Computational notebook: redesigning an antibody Fv against an actinomycete monooxygenase

The target is a monooxygenase from Actinomycetes, and the sequence below may be one domain of it. Monooxygenases are enzymes that insert an oxygen atom into a substrate. The binder is an antibody Fv, a heavy and a light variable domain. Every structure and every binding outcome here is computed; nothing has been measured in a laboratory.

Target sequence: MSDSTLSGARVCADRFRSVLSHYPTGVVLVTAPPPAPAQPPPAMIVGTFTSVSLDPRLVGFLPAKSSTSWPRIRAAGRFCVNVLAADQQQVCRGFAARDPARWEVPYRLTPAGCPALVDALAWLDCEPAGEVEAGDHWFVTATVRDLAVQRTGPPLVFLRGDYGRCVA
Starting design: VH: EVQLVESGGGLVQPGGSLRLSCAASGFTLKIFRIHWVRQAPGKGLEWVASIYELVDSISYADSVKGRFTISADTSKNTAYLQMNSLRAEDTAVYYCARGPDLDFDFYYGNYLAYWGQGTLVTVSS VL: DIQMTQSPSSLSASVGDRVTITCRASQSIGDDLAWYQQKPGKAPKLLIYSADYLESGVPSRFSGSRSGTDFTLTISSLQPEDFATYYCQQAYSTALTFGQGTKVEIK

Residues are counted straight along each chain, not by an antibody numbering scheme. The site on the target mixes several surfaces. Strand residues Met44, Ile45 and Val46, with Phe158 and Tyr163, offer nonpolar and aromatic area. Helical residues include Asp14, Arg17, Ser18, Arg93 and Ala97. Loops add Lys65, Ser66, Arg98, Asp136 and Arg160, and Asp162 sits on a strand. Charge of both signs is therefore close at hand. Each design below carries its mutations on the incumbent, the best design so far, which at first is the starting design.

1. The first design is heavy F106I/light Y92R. Heavy Phe106, in CDR-H3, lies against target Thr25, Gly47, Thr48 and Phe158. Light Tyr92, in CDR-L3, hydrogen-bonds to target Ser18. The model sees no real change in binding, and the incumbent stays. Heavy Ile106 still covers Gly47, Thr48 and Phe158, while light Arg92 gives up the Ser18 bond and only grazes Arg160 and Gly161. Isoleucine is smaller than phenylalanine but still nonpolar, which may be why most of that contact survives.

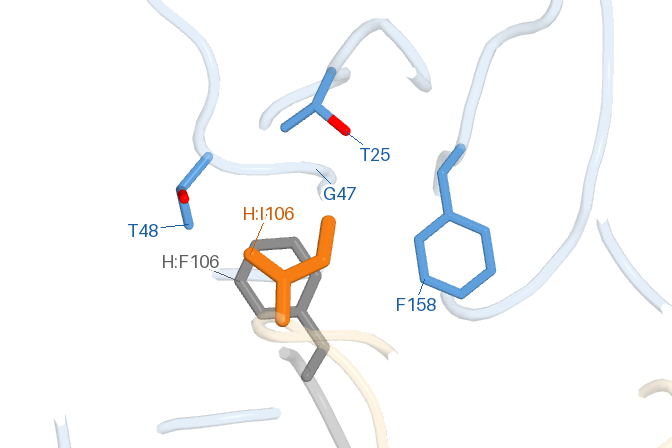
Close-up of heavy F106I, with the old side chain in gray, the new one in orange and target residues Thr25, Gly47, Thr48 and Phe158 in blue. Only one of the repeated predictions is pictured each time, with dashes for its possible hydrogen bonds; only those that persist from model to model count as bonds in the text.

2. This design is heavy S57D/heavy F106I. Heavy Ser57, in CDR-H2, has no lasting contact with the target; heavy Phe106 has the contacts described above. The pair ranks higher in the predictions and becomes the incumbent. Heavy Ile106 touches Thr25, Gly47 and Phe158, and heavy Tyr107 now reaches Phe158 too. The backbones of heavy Asp103 and Asp105 each gain a hydrogen bond with the backbone of target Ile45. Heavy Asp57 still touches nothing steadily, so the contacts do not explain what it contributes, if anything.

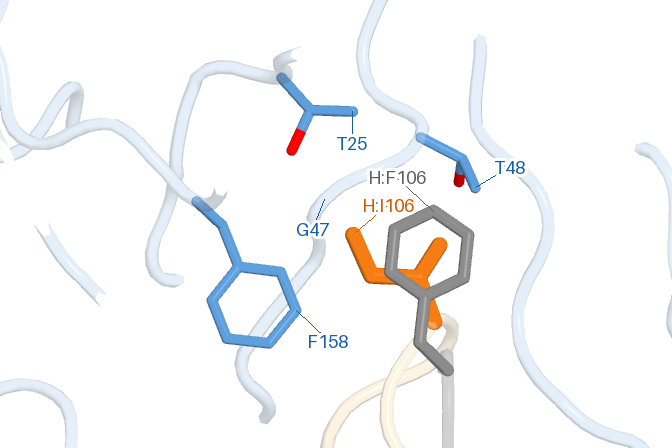
Close-up of heavy F106I in the second design, with target residues Thr25, Gly47, Thr48 and Phe158.

3. Next comes heavy F104V/light D52E. Heavy Phe104, in CDR-H3, sits against target Ile45, Phe158 and Tyr163. Light Asp52, in CDR-L2, forms a salt bridge with target Arg93. This design is far less likely to bind, by the model, and the incumbent stays. The model finds no placement it trusts, so there are no new contacts to read. Valine is nonpolar but much smaller than phenylalanine, and may fill the spot poorly; the part played by light Glu52 cannot be separated.

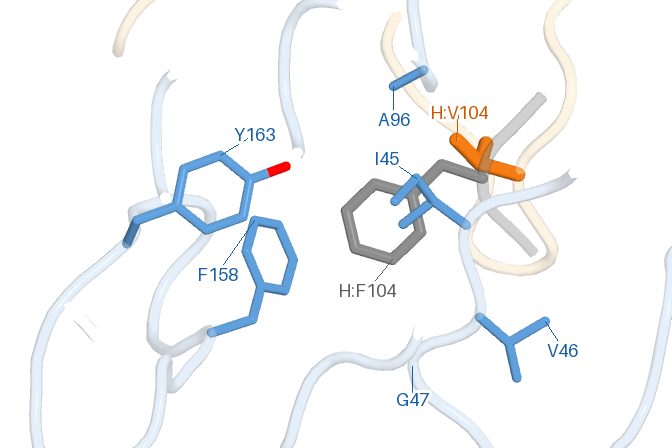
Close-up of heavy F104V, with target residues Ile45, Val46, Gly47, Ala96, Phe158 and Tyr163.

4. Here the mutations are heavy F104I/light S93G. Heavy Phe104 has the same three nonpolar neighbors as before, and light Ser93, in CDR-L3, hydrogen-bonds to target Asp14. The design comes out level with the incumbent, which is kept. Heavy Ile104 rests on Ile45 and Ala96, and light Gly93 hardly meets Asp14. Elsewhere, heavy Asp103 loses its bond to Ser67, heavy Ile106 leaves Thr25 and heavy Tyr107 leaves Phe158. Isoleucine is bulkier than valine, which may help it keep a nonpolar foothold.

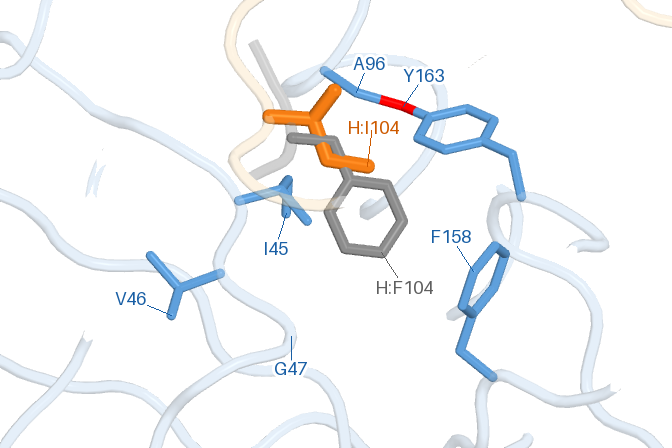
Close-up of heavy F104I, with target residues Ile45, Val46, Gly47, Ala96, Phe158 and Tyr163.

5. This design is heavy D103K/light G30D. Heavy Asp103, in CDR-H3, makes a salt bridge with target Arg98, hydrogen bonds to Ser67 and Ser69, and backbone-to-backbone bonds with Ile45 and Ala96. Light Gly30, in CDR-L1, only brushes Arg160. The result is a large predicted loss, and the incumbent stays. No reliable pose emerges. Lysine puts a positive charge where an acid paired with target Arg98, so repulsion is a likely contributor.

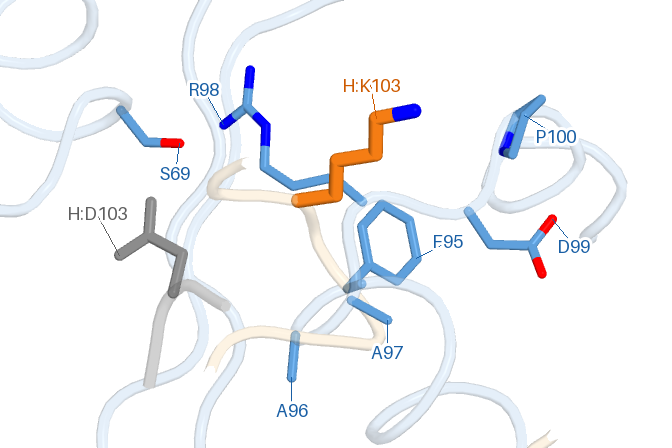
Close-up of heavy D103K, laid onto the earlier design's pose, with target residues Ser69, Phe95, Ala96, Ala97, Arg98, Asp99 and Pro100.

6. The mutations are heavy Y52L/light D31H. Heavy Tyr52, in CDR-H2, makes slight contact with target Ser66 and Asp136. Light Asp31, in CDR-L1, sits near target Asp162, so two negative charges face each other. The predicted ranking is essentially unchanged, and the incumbent stays. Light His31 hydrogen-bonds to Asp162 and rests against it, but heavy Leu52 finds no stable partner and heavy Asp103 loses its salt bridge with Arg98. Relief of the acid-acid clash may be offset by those losses.

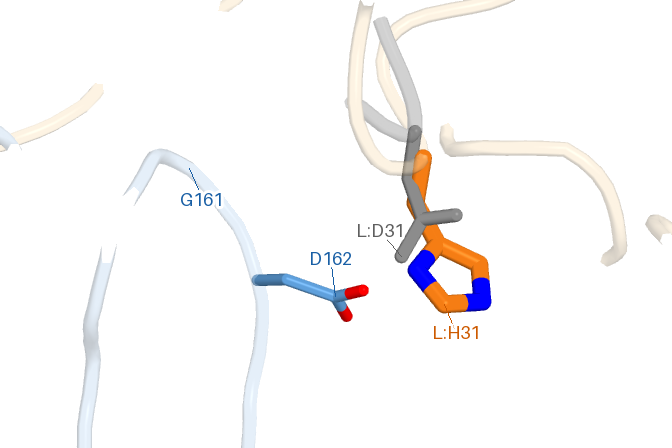
Close-up of light D31H, with target residues Gly161 and Asp162.

7. This design is heavy D101F/heavy D105N, both in CDR-H3. Heavy Asp101 lightly touches target Ala96, Ala97 and Arg98. Heavy Asp105 is far busier: it hydrogen-bonds to Thr48 and to the backbone of Gly47 and Thr48, its own backbone bonds to Ile45 and His137, and it lies against Val46 and Thr48. The design ranks far lower in the predictions, and the incumbent stays. The model offers no dependable pose. Asparagine is close to aspartate in size but lacks its charge, so that charge may matter, though heavy Phe101 could share the blame.

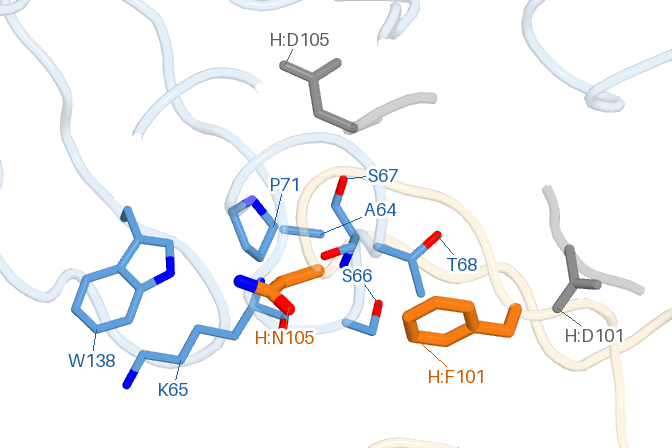
Close-up of heavy D105N and heavy D101F, laid onto the earlier design's pose, with target residues Ala64, Lys65, Ser66, Ser67, Thr68, Pro71 and Trp138.

8. Now heavy D105S/light Y49V. Heavy Asp105 holds the same network around Gly47, Thr48 and His137. Light Tyr49, a framework residue, skims target Arg93 and Ala97. This is a much poorer predicted binder, and the incumbent stays. Again there is no pose firm enough to interpret. Serine is shorter than aspartate and uncharged, so it may not be able to hold the same bonds; light Val49 remains a possible cause as well.

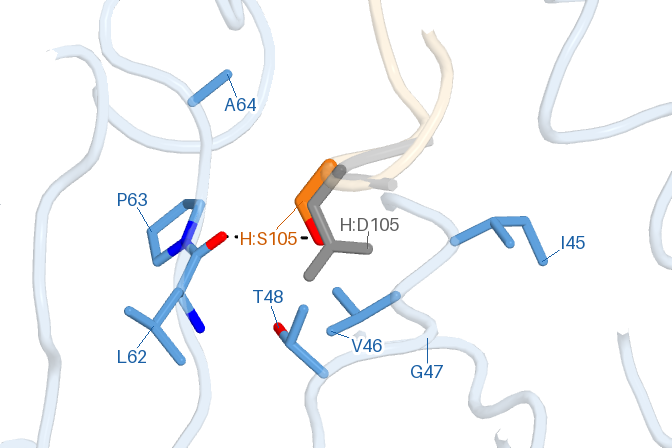
Close-up of heavy D105S, with target residues Ile45, Val46, Gly47, Thr48, Leu62, Pro63 and Ala64.

9. The mutations are heavy I31L/light S93Y. Heavy Ile31, in CDR-H1, lies on target Ser66, and light Ser93 hydrogen-bonds to target Asp14. The model predicts a gain, and this design becomes the incumbent. Heavy Leu31 keeps the Ser66 contact. Light Tyr93 trades the hydrogen bond for broader contact with Asp14, and heavy Tyr52 picks up a hydrogen bond to Asp136. The larger aromatic side chain at light 93 may bury more surface, but the two mutations are not tested apart.

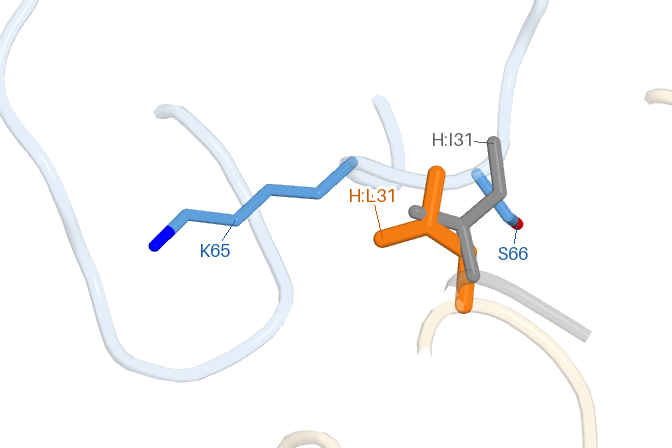
Close-up of heavy I31L, with target residues Lys65 and Ser66.

10. This design is heavy D103F/heavy F104L. Heavy Asp103 pairs with target Arg98, bonds to Ser67 and Ser69, and rests on Met44, with backbone bonds to Ile45 and Ala96. Heavy Phe104 now meets Ile45, Val46, Ala96, Phe158 and Tyr163. The design is far less likely to bind, by the model, and the incumbent stays. No pose is certain enough to give contacts. Phenylalanine at heavy 103 cannot pair with Arg98, a plausible part of the loss, but heavy Leu104 is changed at the same time.

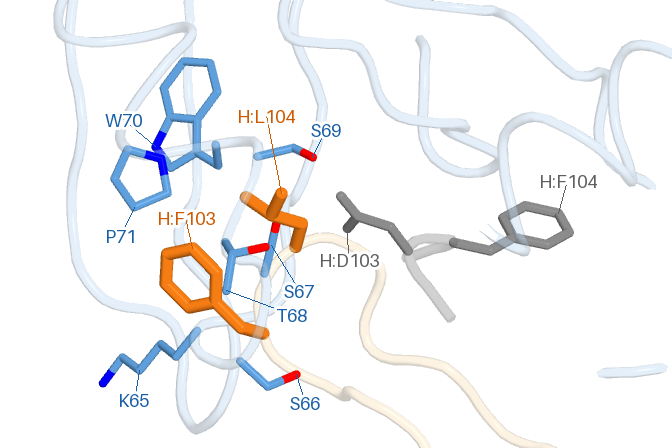
Close-up of heavy D103F and heavy F104L, laid onto the earlier design's pose, with target residues Lys65, Ser66, Ser67, Thr68, Ser69, Trp70 and Pro71.

11. Next is heavy F32Q/light D32W. Heavy Phe32, in CDR-H1, lies on target Ser66; light Asp32, in CDR-L1, just reaches Gly161. The design ranks plainly lower in the predictions, and the incumbent stays. Light Trp32 covers Phe158 and Gly161, and the light chain gains hydrogen bonds to Gly161, Arg93 and Asp99. Heavy Gln32, however, touches nothing steadily, heavy Tyr52 loses Asp136, heavy Phe104 loses Tyr163, and heavy Asp105 loses its backbone bond with Ile45. The new light-chain contacts may come at the expense of the heavy chain's fit.

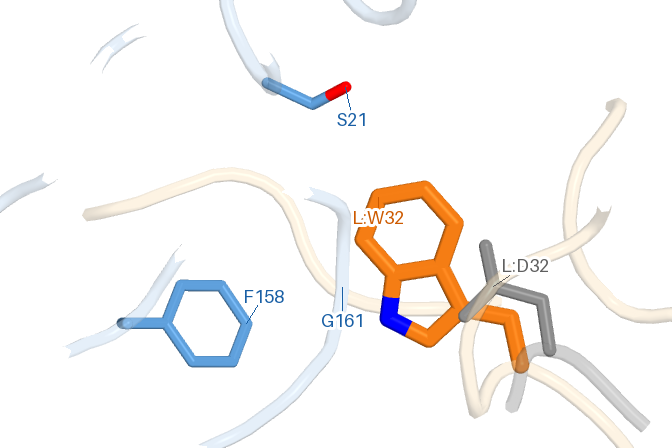
Close-up of light D32W, with target residues Ser21, Phe158 and Gly161.

12. Three mutations come together: heavy Y108P/light D31Y/light T94K. Heavy Tyr108, in CDR-H3, has no stable target contact. Light Asp31 still faces target Asp162, acid to acid. Light Thr94, in CDR-L3, touches Asp14 and bonds to it, partly through its backbone. This is a better predicted binder and becomes the incumbent. Light Tyr31 hydrogen-bonds to Gln89 and lies on Arg93 and Tyr163. Light Lys94 keeps the backbone bond to Asp14 and adds contact with Ala13, while heavy Pro108 touches nothing. Light Tyr49 now engages Ala97, and heavy Asp101 pairs with Arg98; heavy Tyr52 loses Asp136, heavy Asp103 loses Ser67 and heavy Phe104 loses Val46. Swapping an acid near Asp162 for a neutral aromatic probably helps, though no design isolates it.

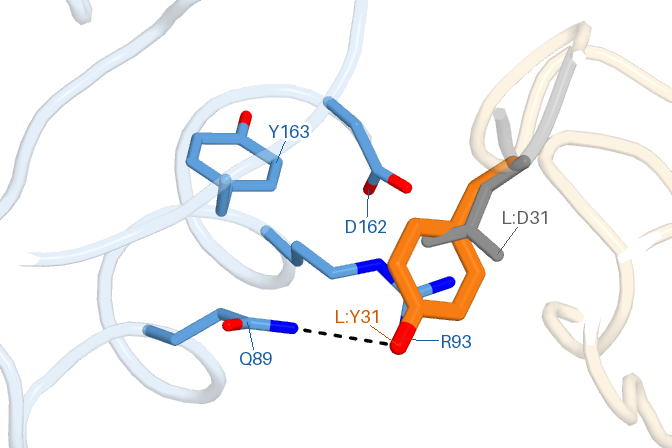
Close-up of light D31Y, with the old binder laid onto the new pose and target residues Gln89, Arg93, Asp162 and Tyr163.

13. The mutations are heavy L31F/heavy D101W/heavy F104Y. Heavy Leu31 grazes target Ser66, heavy Asp101 rests on Thr68 and pairs with Arg98, and heavy Phe104 lies on Ile45 and Phe158. The predicted loss is large, and the incumbent stays. Heavy Phe31 still only grazes Ser66, and heavy Trp101 keeps Thr68 but not the salt bridge. Heavy Tyr104 moves to Phe95 and Ala96, bonding to the backbone of Phe95. Heavy Asp103 gains bonds around Thr68 and Ser69 but leaves Met44, while heavy Leu54 leaves Lys65 and heavy Leu102 leaves Ala97. Tyrosine's polar hydroxyl may suit the nonpolar spot at heavy 104 poorly.

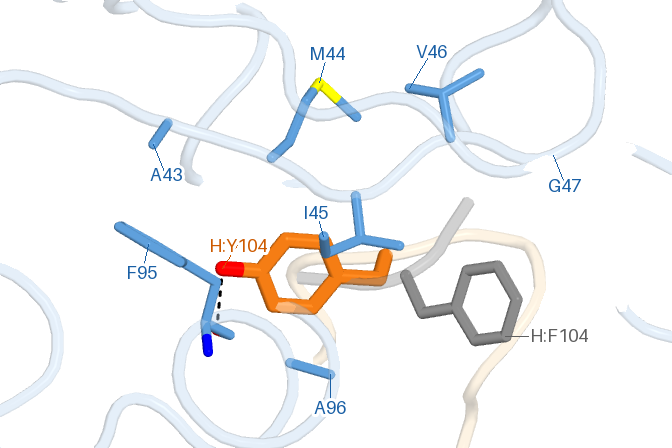
Close-up of heavy F104Y, with target residues Ala43, Met44, Ile45, Val46, Gly47, Phe95 and Ala96.

14. This design is light Y49I/light Y93N. Light Tyr49 lies on target Ala97 and hydrogen-bonds to its backbone; light Tyr93 rests on Asp14 and Ser18. The design ranks far lower in the predictions, and the incumbent stays. Light Ile49 merely skims Ala97, and light Asn93 keeps Asp14 but not Ser18. Heavy Asp101 loses its salt bridge with Arg98, and light Tyr31 exchanges its Gln89 bond for contact with Asp162. Isoleucine cannot replace the hydrogen bond tyrosine makes at light 49, which may account for part of the drop.

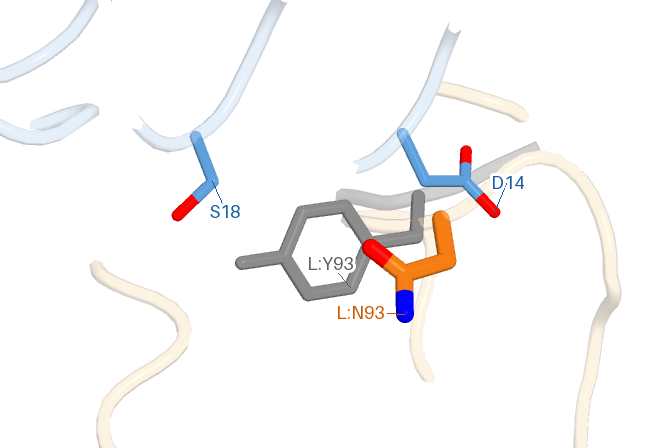
Close-up of light Y93N, with target residues Asp14 and Ser18.

15. Here the mutations are light Y49K/light D52R. Light Tyr49 has the Ala97 contacts just described, and light Asp52 forms its salt bridge with target Arg93. The model gives a much poorer predicted binder, and the incumbent stays. The binder settles in a different pose, where light Lys49 has no lasting contact and light Arg52 lies near target Arg160, positive beside positive. Replacing an acid with a base beside arginines is a likely contributor.

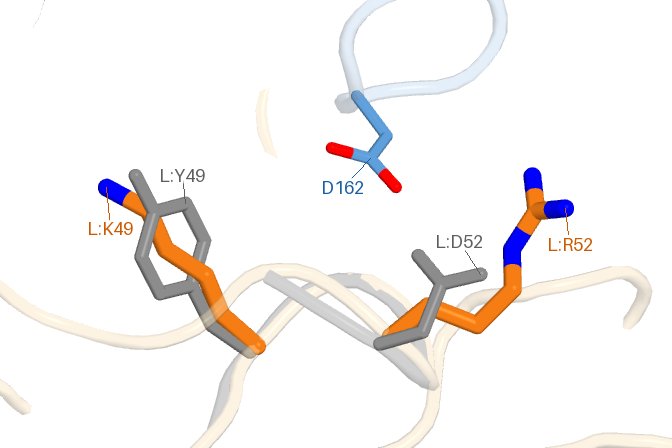
Close-up of light D52R and light Y49K, with the old binder laid onto the new pose and target residue Asp162.

16. The mutations are heavy E53L/light Y31D/light Y92R. Heavy Glu53, in CDR-H2, has no stable target contact. Light Tyr31 bonds to target Gln89 and lies on Arg93 and Tyr163. Light Tyr92 lies on Arg17 and Gly161, with a backbone bond to Arg17. The design is far less likely to bind, by the model, and the incumbent stays. Heavy Leu53 touches nothing, light Asp31 again faces Asp162, and light Arg92 bonds to the backbone of Arg160. Small gains at Ser66, Phe16 and Asp99 accompany lost bonds to Arg98, Gly94 and Ala97. The returning acid-acid repulsion is a plausible part of the cause.

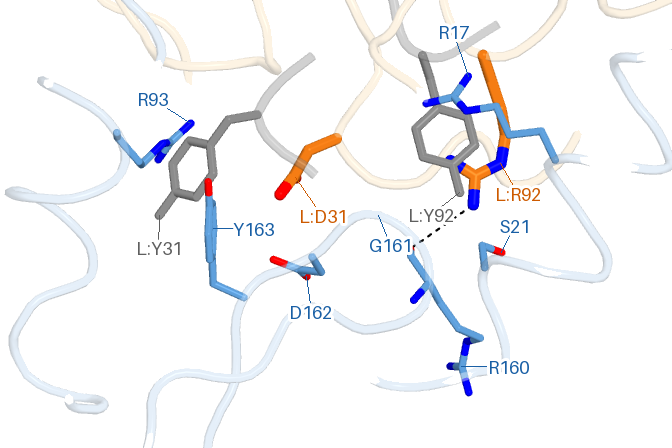
Close-up of light Y92R and light Y31D, with target residues Arg17, Ser21, Arg93, Arg160, Gly161, Asp162 and Tyr163.

The overall best is the design from trial 12, which the model ranks far above the start. It carries heavy I31L/S57D/F106I/Y108P and light D31Y/S93Y/T94K.

Final design: VH: EVQLVESGGGLVQPGGSLRLSCAASGFTLKLFRIHWVRQAPGKGLEWVASIYELVDDISYADSVKGRFTISADTSKNTAYLQMNSLRAEDTAVYYCARGPDLDFDIYPGNYLAYWGQGTLVTVSS VL: DIQMTQSPSSLSASVGDRVTITCRASQSIGYDLAWYQQKPGKAPKLLIYSADYLESGVPSRFSGSRSGTDFTLTISSLQPEDFATYYCQQAYYKALTFGQGTKVEIK

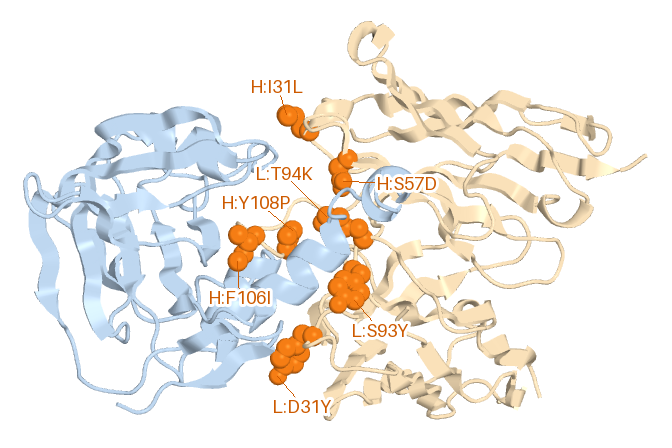
The whole final complex, with the target in pale blue, the binder in pale orange and the side chains that differ from the start as orange spheres.

What this target wants, as far as the predictions go, is a CDR-H3 anchored by acids around a nonpolar core. Heavy 103 favors aspartate, facing target Arg98 and Ser69; lysine and phenylalanine both accompany large losses. Heavy 105 favors aspartate beside Gly47 and Thr48; asparagine and serine fare badly. Between them, heavy 104 favors a bulky nonpolar side chain against Ile45 and Phe158. Phenylalanine is kept and isoleucine is tolerated, while valine, leucine and tyrosine appear only in designs that fall far. Heavy 106 accepts isoleucine.

On the light chain, position 31 does best with a neutral aromatic near Gln89, Arg93 and Tyr163; histidine is neutral in effect, and aspartate is best avoided so close to Asp162. Position 52 favors aspartate opposite Arg93, and position 49 favors tyrosine at Ala97. Tyrosine at 93 suits the surface of Asp14 and Ser18, and lysine at 94 is compatible with Ala13 and Asp14.

These lessons keep their doubt, because every design changes at least two residues and no large loss is pinned to one mutation. The safest reading is to preserve the acids facing the target's arginines, keep the nonpolar core filled, and avoid placing like charges together.